Substitutions in a minibinder against an archaeal PPC domain protein

The starting design was a helical minibinder of 78 residues that had no well-defined position on its target, a PPC domain-containing protein from Candidatus Methanosuratincola. All structures and binding outcomes here were computed, and none was measured.

Target sequence: MVSDVGIEKYECTGEYMYSIPHNSDLLSSLKVAAERLGIGAGVFTVIGALKKAVIHYYVQEKKQYHKILLETPLEIASGIGNIAIKEGETIVHCHVVLADKEGRCFGGHLGEGSIVFAGEAYIRALDPKIIRKYDETTGLNLLSI

Starting binder sequence: QPYPADLTEDDYNSIVNRAYSYYDGFPDGREPALALLNKYPPPKDPNSPAAKFRRVILEAAEKGDAKDLPEAVDRALQ

Predicted structure:
């Protein structure tokens, strides 16, 4: 048994392509897709373009997020994340690299307020469900495997 | 349980964003979108972005036509 390593085998139960609605909130749309498809464990990638973005940086010594507002059109050069459950709620955790018109990159934890111009996601559903639990050491809701 | 009197603007933004994602994102999304919007009282400030967004979604649902919803959202949130 490897209970003190935090690794487990998962089975793929489905793969989906998702065309994300124009003018939707990126995080909200990923959450709704996971809810509609019944996904309690998954991984995804997303590419596309945003009208504007909200990303966060975790300040580890304070155990607090710092919000970054990007009030300009952006390319989603990379978007990677996972899907899990916390207290019965679907949790989408996504990190992005966003590029402006000059190719400068800004990266962080995807927040609400990131508005889609065009978005395309690949989603891989897994079984069994993955639960997130609060961790006092990090101050984060970690995967409980 | 008492109805929350202190829903924040962020709470309302989250509610309307999720409703829009259901409604515009799926052919069967109208009913869950309306159920979500009707679960909570409307925002107290009728001119807030969330209140405007909510009205756009509800008007589209009343007409039974979501073809212009992205453009209507752009106009309401300008």
């Amino acid at each position: 048994m490897v209970s003190d390593v935090g690794i487990e085998k998962y089975e793929c139960t489905g793969e989906y392509m998702y065309s994300i609605p124009h003018n939707s909130d990126l995080l909200s749309s990923l959450k709704v897709a996971a809810e509609r498809l019944g996904i309690g464990a998954g991984v995804f990638t997303v590419i596309g373009a945003l009208k504007k973005a909200v990303i966060h940086y975790y300040v580890q010594e304070k155990k607090q997020y710092h919000k970054i507002l990007l009030e300009t059109p952006l390319e989603i050069a990379s978007g990677i994340g996972n899907i899990a459950i916390k207290e019965g709620e679907t949790i989408v955790h996504c990190h992005v690299v966003l590029a402006d018109k000059e190719g400068r990159c800004f990266g962080g934890h995807l927040g609400e307020g990131s508005i889609v111009f065009a978005g395309e996601a690949y989603i891989r559903a897994l079984d069994p469900k993955i639960i997130r639990k609060y961790d006092e050491t990090t101050g984060l809701n970690l995967l409980s495997i | 349980q008492p109805y929350p009197a202190d829903l924040t603007e962020d709470d309302y933004n989250s509610i309307v964003n999720r409703a829009y994602s259901y409604y515009d994102g799926f052919p069967d999304g109208r009913e869950p979108a309306l159920a979500l919007l009707n679960k909570y009282p409307p925002p107290k400030d009728p001119n807030s972005p969330a209140a405007k967004f909510r009205r756009v979604i509800l008007e589209a649902a009343e007409k039974g036509d979501a073809k212009d919803l992205p453009e209507a959202v752009d106009r309401a949130l300008q």

Each design was made from, and compared with, the best one so far, called the parent sequence. Target residues are labelled as such, and all others belong to the binder.

1. Leucine in place of both Ser21 and Asp24 in the first helix, with asparagine in place of Asp28 in the following loop, left predicted binding about the same. The binder still had no reliable placement, and the starting design remained the parent sequence.

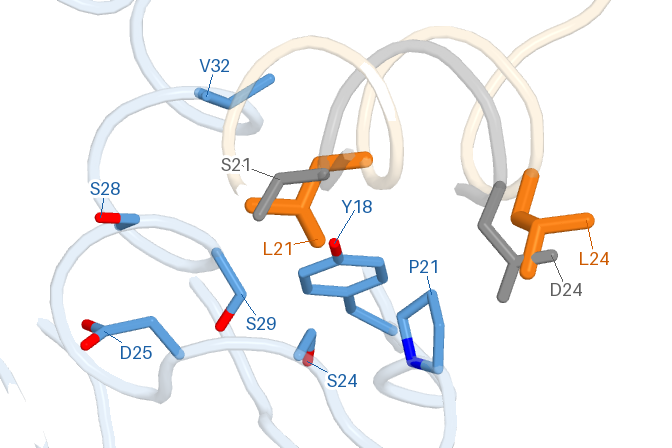
Leucine in place of Ser21 and Asp24 near target Pro21, Ser29 and Val32, with old side chains gray, new ones orange and target residues blue. In every panel, a dashed line is a polar contact in that particular model; only those that persist from model to model count as bonds in the text.

2. Lysine in place of Pro2, aspartate in place of Arg18 and methionine in place of Asp24 were predicted to boost binding greatly. The first helix now settled against the target. Asp18 formed a salt bridge with target Lys31, hydrogen-bonded to target Ser28 and lay against target Val32, while Met24 rested on target Pro21. Lys2 made no lasting contact. Removing a positive charge near a lysine and offering a nonpolar chain to a proline ring both plausibly helped, though neither was tested alone. This became the parent sequence.

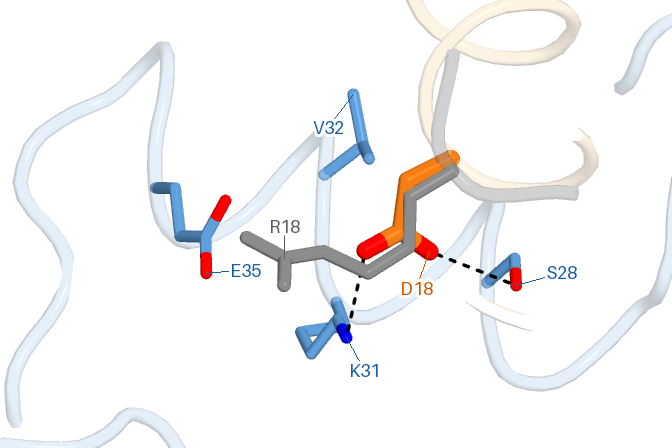
Aspartate in place of Arg18, with target Ser28, Lys31, Val32 and Glu35.

3. With asparagine in place of Ser14 and histidine in place of Ser21, predicted affinity fell sharply. In the parent's first helix, Ser14 had hydrogen-bonded to target Glu112, and Ser21 to target Ser29 while touching target Val32. The variant had no dependable pose, perhaps because a ring could not fit where Ser21 had nestled.

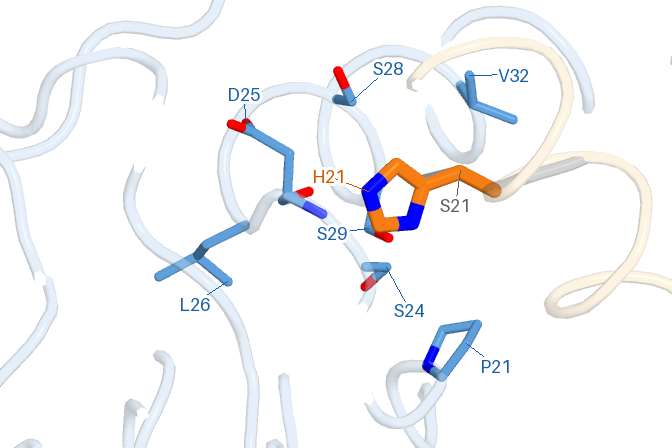
Histidine in place of Ser21, overlaid on the parent's pose beside target Ser28, Ser29 and Val32.

4. Threonine in place of Tyr20, tyrosine in place of Phe26 and alanine in place of Asp28 made a far poorer predicted binder. Tyr20 had hydrogen-bonded to the backbone of target His22 and leaned on target Asn23 and Ser24. In the loop, Phe26 had covered target Val32, Ala33 and Arg36, and Asp28 had formed a salt bridge with that arginine. With all three sites altered, the docking became uncertain, and no single substitution could be blamed.

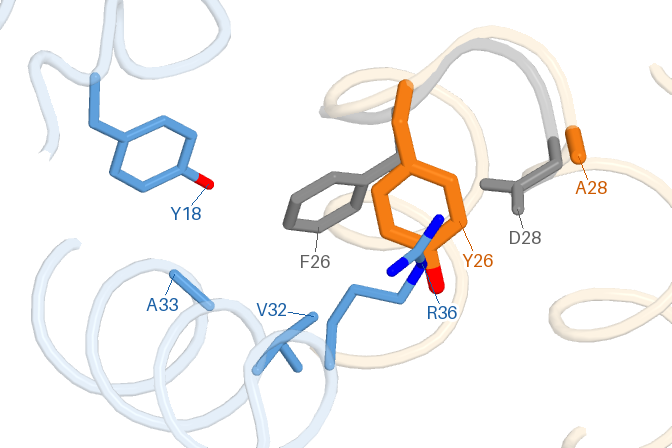
Tyrosine in place of Phe26 and alanine in place of Asp28, overlaid on the parent's pose near target Val32, Ala33 and Arg36.

5. With histidine in place of Lys2, leucine in place of Tyr20 and arginine in place of Ser21, computed binding went down steeply. No clear complex emerged. Lys2 had held no steady contact, so the likelier causes were leucine's inability to supply the tyrosine's hydrogen bond and arginine's bulk at the close-fitting position 21.

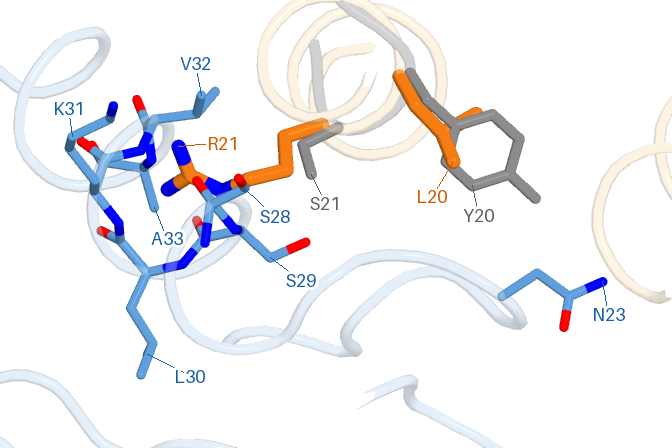
Arginine in place of Ser21 and leucine in place of Tyr20, overlaid on the parent's pose near target Asn23, Ser29 and Val32.

6. Histidine in place of Asn17 and valine in place of Ile57 made a better predicted binder. His17 lay against target Asp25, as the asparagine had, and position 57 in the third helix made no stable contact before or after. Two hydrogen bonds disappeared, from Ser21 to the backbone of target Ser29 and from Asp74 to target Asn23. The contacts therefore did not explain the gain. Both substitutions passed into the new parent sequence.

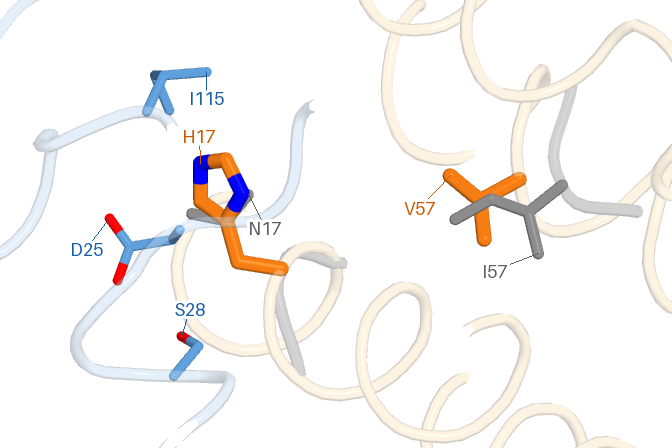
Histidine in place of Asn17 and valine in place of Ile57, with target Asp25, Ser28 and Ile115.

7. With aspartate in place of Ser14 and asparagine in place of Asp18, predicted affinity fell. Position 14 exchanged its hydrogen bond to target Glu112 for a negative charge beside that acid. Asn18 kept the contacts with target Ser28 and Val32 but lost the salt bridge to target Lys31. Either electrostatic change could have accounted for the decline.

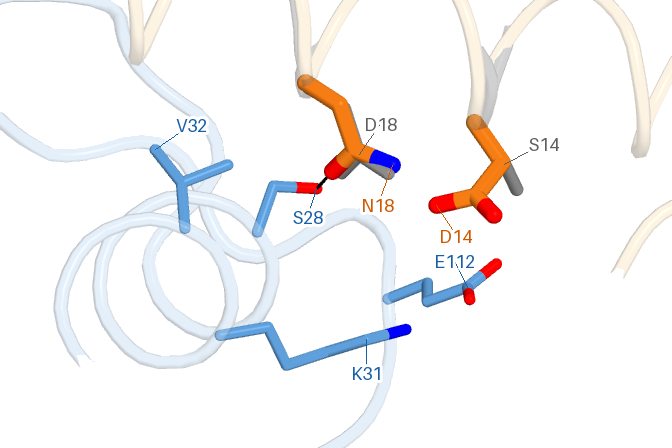
Asparagine in place of Asp18 and aspartate in place of Ser14, with target Ser28, Lys31 and Glu112.

8. Phenylalanine in place of Asp18 and serine in place of Asp74 were predicted to diminish binding greatly. Phe18 pressed against target Ser28, Lys31 and Val32 without the aspartate's hydrogen bond or salt bridge. In the fourth helix, Ser74 offered target Lys51 a hydrogen bond where there had been an ion pair. Two target lysines thus lost their acidic partners, and the neutral contacts apparently did not compensate.

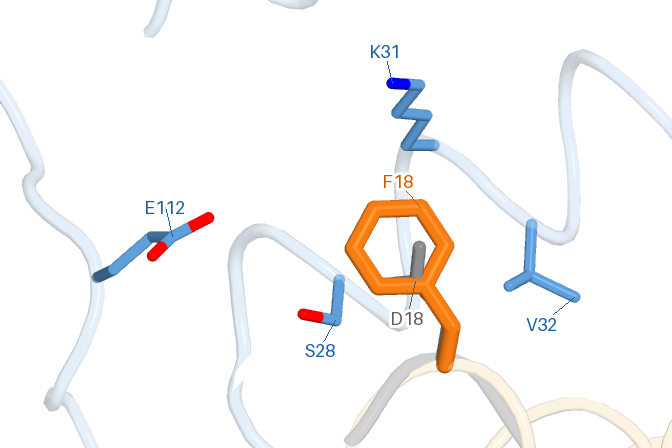
Phenylalanine in place of Asp18, with target Ser28, Lys31 and Val32.

9. With tyrosine in place of both Asp28 and Pro70, computed binding went down markedly. The binder could no longer be placed with confidence. Tyrosine lacked the charge that had paired Asp28 with target Arg36. Pro70 had hydrogen-bonded through its backbone to target Asn23, and a large ring there may have disturbed the fourth helix's approach.

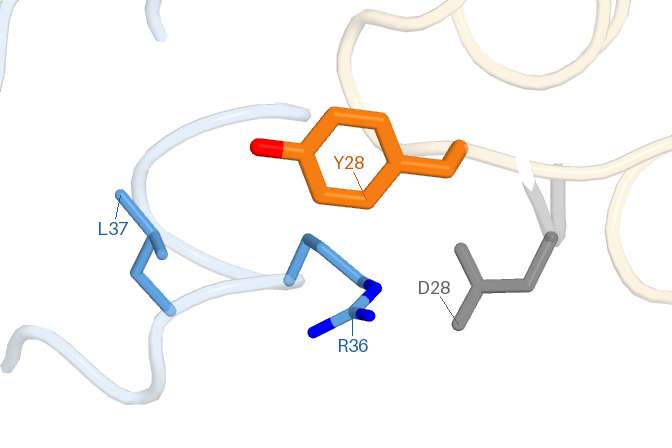
Tyrosine in place of Asp28, overlaid on the parent's pose beside target Arg36 and Leu37.

10. Histidine in place of Tyr20 and aspartate in place of Gly25 gave a much poorer predicted binder, with no settled orientation. Histidine may have been too short to reach the backbone of target His22. Gly25 had only grazed target Tyr18 and Pro21, largely nonpolar neighbours that probably suited a carboxylate badly.

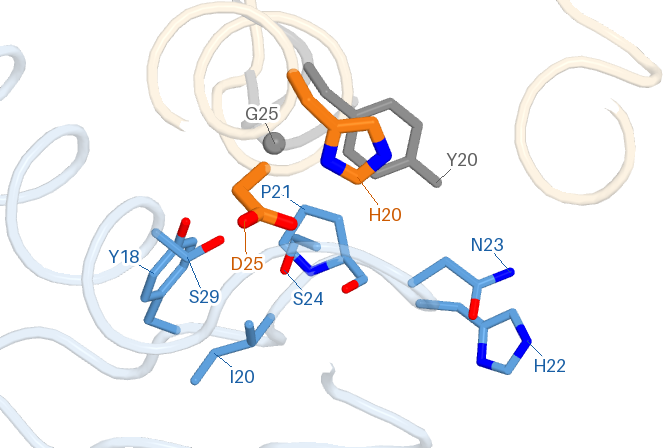
Aspartate in place of Gly25 and histidine in place of Tyr20, overlaid on the parent's pose near target Tyr18, Pro21 and His22.

11. With asparagine in place of His17, isoleucine in place of Val57 and glutamate in place of Asp74, predicted affinity fell a long way, and the pose became unreliable. The first two substitutions simply restored design 2, which had docked, so suspicion fell on the longer acid facing target Lys51. The charge was conserved, however, and there were no contacts to show what had gone amiss.

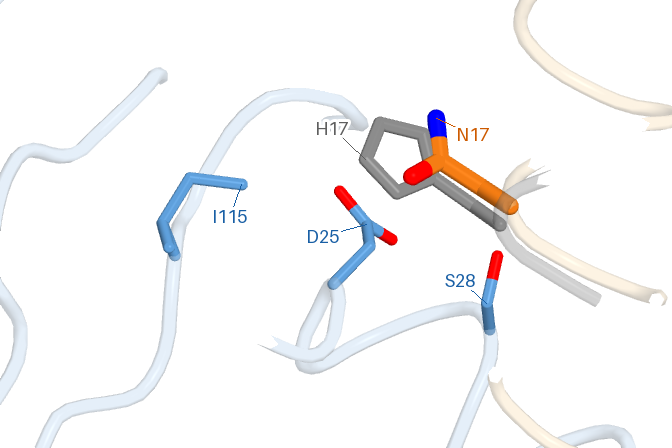
Asparagine in place of His17, overlaid on the parent's pose near target Asp25, Ser28 and Ile115.

12. Glutamate in place of both Asp18 and Asp74, with asparagine in place of Ser21, was predicted to diminish binding severely. Both salt bridges survived, but position 18 lost its hydrogen bond to target Ser28, and position 21 its bond to target Ser29. Tyr20 left target Asn23, while Tyr22 met target Arg36. Larger side chains may have shifted the helix, suggesting that matching charges was not enough.

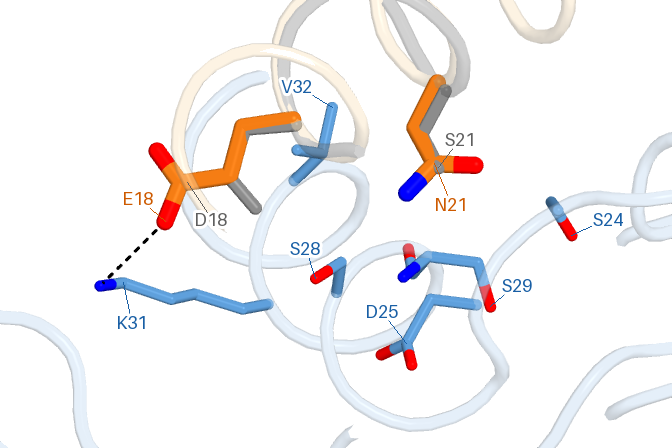
Asparagine in place of Ser21 and glutamate in place of Asp18, with target Ser28, Ser29, Lys31 and Val32.

13. With leucine in place of Tyr20, aspartate in place of Tyr22 and glutamate in place of Asp28, computed binding went down heavily, and no trustworthy arrangement remained. Tyr22 had rested on target Val32 and hydrogen-bonded to target Glu35, so aspartate probably sacrificed packing and brought like charges together. The changes at positions 20 and 28 may have added to the loss.

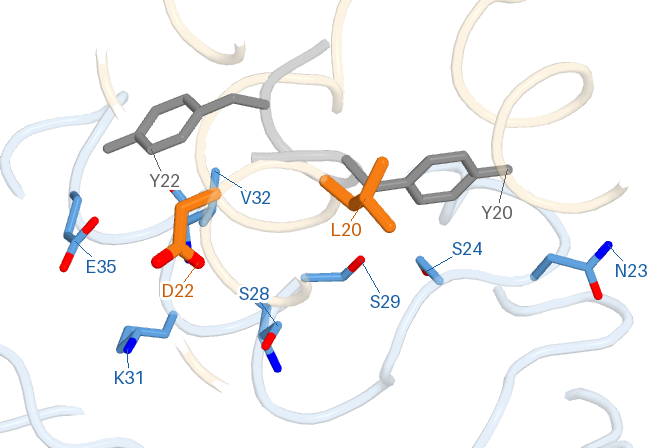
Aspartate in place of Tyr22 and leucine in place of Tyr20, overlaid on the parent's pose near target Asn23, Val32 and Glu35.

14. Arginine in place of Gly25 and histidine in place of Phe26 produced a far poorer predicted binder, whose position was unresolved. Phe26 had sat among target Tyr18, Val32, Ala33 and Arg36, a patch likely to prefer a nonpolar ring. Arginine may also have crowded the spot that glycine had left open.

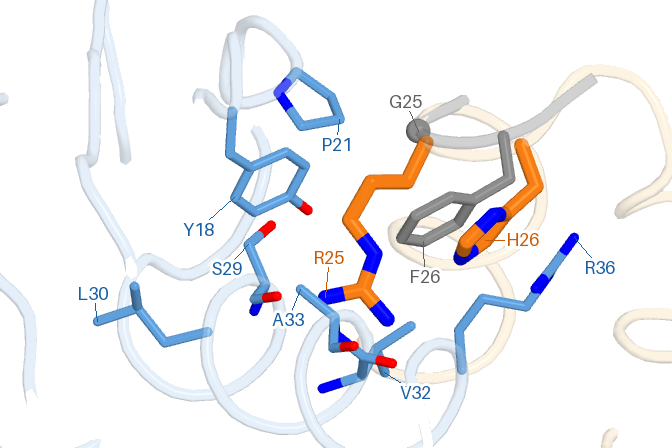
Histidine in place of Phe26 and arginine in place of Gly25, overlaid on the parent's pose near target Tyr18, Pro21, Val32 and Arg36.

15. With asparagine in place of Ser21 and histidine in place of Tyr22, predicted affinity fell steeply. Hydrogen bonds to target Ser29 and Glu35 gave way to new ones, from Asn21 to target Ser24 and Ser28 and from His22 to target Arg36. The Asp18 backbone also bonded to target Ser28, but Phe26 lost touch with target Val32. The original fit seemed to matter more than added polar contacts.

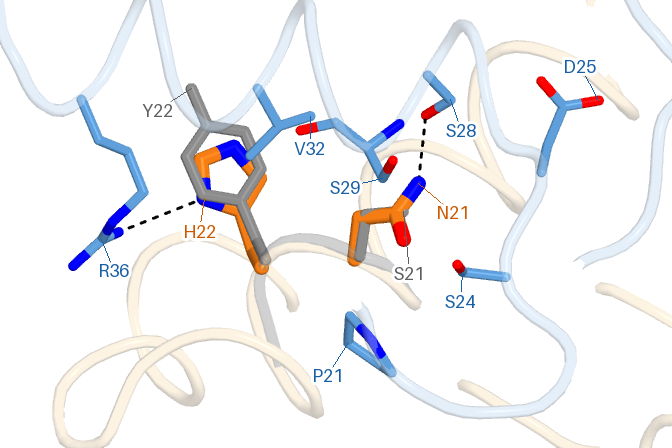
Asparagine in place of Ser21 and histidine in place of Tyr22, with target Ser24, Ser28, Val32 and Arg36.

16. Phenylalanine in place of His17, histidine in place of Asp18 and alanine in place of Tyr20 were predicted to diminish binding greatly. Phe17 reached target Gly113 and Ile115 as well as target Asp25, and Ser21 and Met24 gained contacts. His18, however, traded the salt bridge to target Lys31 and the hydrogen bond to target Ser28 for a bond to target Glu35, and Ala20 kept none of the tyrosine's contacts. Those losses presumably outweighed the gains.

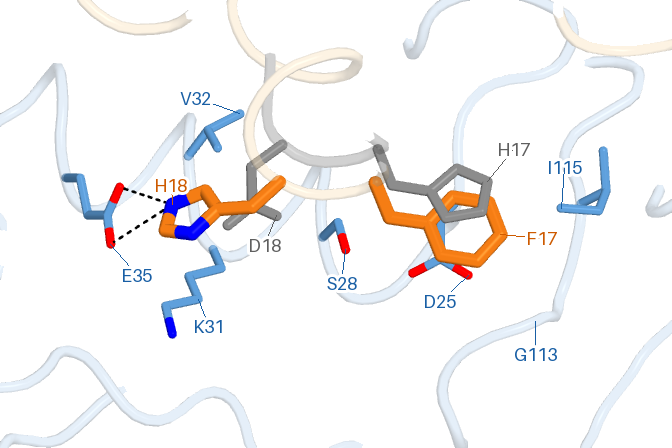
Histidine in place of Asp18 and phenylalanine in place of His17, with target Asp25, Lys31, Glu35 and Ile115.

17. With alanine in place of both Ser14 and Ser21, and tyrosine in place of Leu77, computed binding went down. Ala21 still fitted against target Ser29 and Val32, but the serines' hydrogen bonds to target Glu112 and Ser29 were gone. Tyr77, in the fourth helix, settled on target Ile115, which leucine had only brushed, yet this apparently did not make up for the missing hydroxyls.

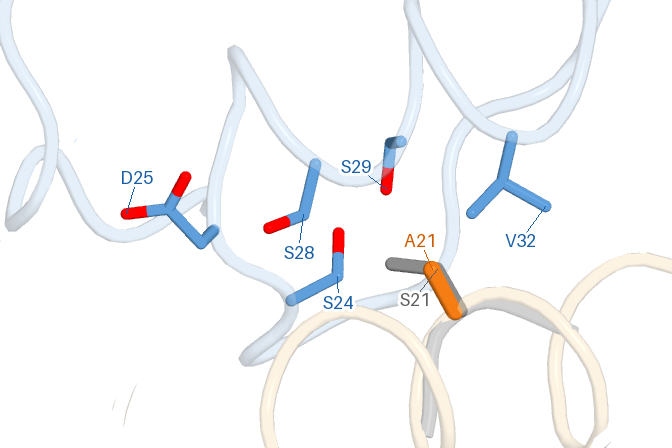
Alanine in place of Ser21, with target Ser28, Ser29 and Val32.

The best overall was design 6, a far better predicted binder than the start, with a confidently modelled interface. It carried Lys2, Asp18 and Met24 from design 2, together with His17 and Val57.

Final binder sequence: QKYPADLTEDDYNSIVHDAYSYYMGFPDGREPALALLNKYPPPKDPNSPAAKFRRVVLEAAEKGDAKDLPEAVDRALQ

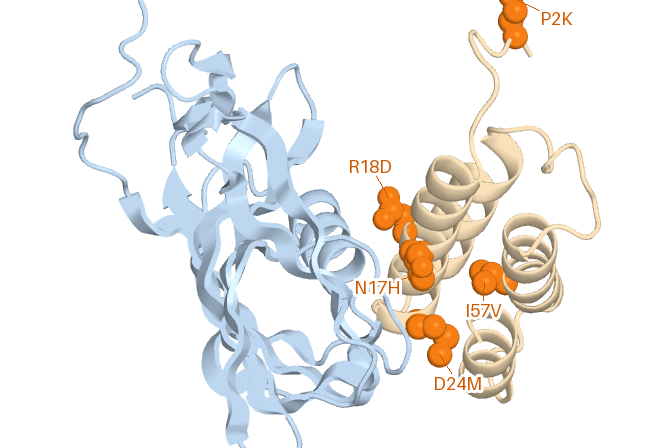
The final complex, with the target pale blue, the binder pale orange and side chains that differ from the start as orange spheres.

The predictions favored a helix laid across target Ser28, Ser29 and Val32, although substitutions came in groups and each position's preference remains an inference. Aspartates at 18, 28 and 74 matched target Lys31, Arg36 and Lys51, and small hydroxyl side chains at 14 and 21 suited target Glu112 and Ser29. Tyr20 reached the target loop around His22, while Tyr22 and Phe26 set aromatic rings against target Val32. His17, Met24 and the Pro70 backbone completed the interface at target Asp25, Pro21 and Asn23. The predictions disfavored designs that removed or lengthened those aspartates, put an acid near target Glu112 or Glu35, enlarged Ser21 or Gly25, or replaced the aromatics at 20, 22 and 26, even when new contacts appeared in exchange.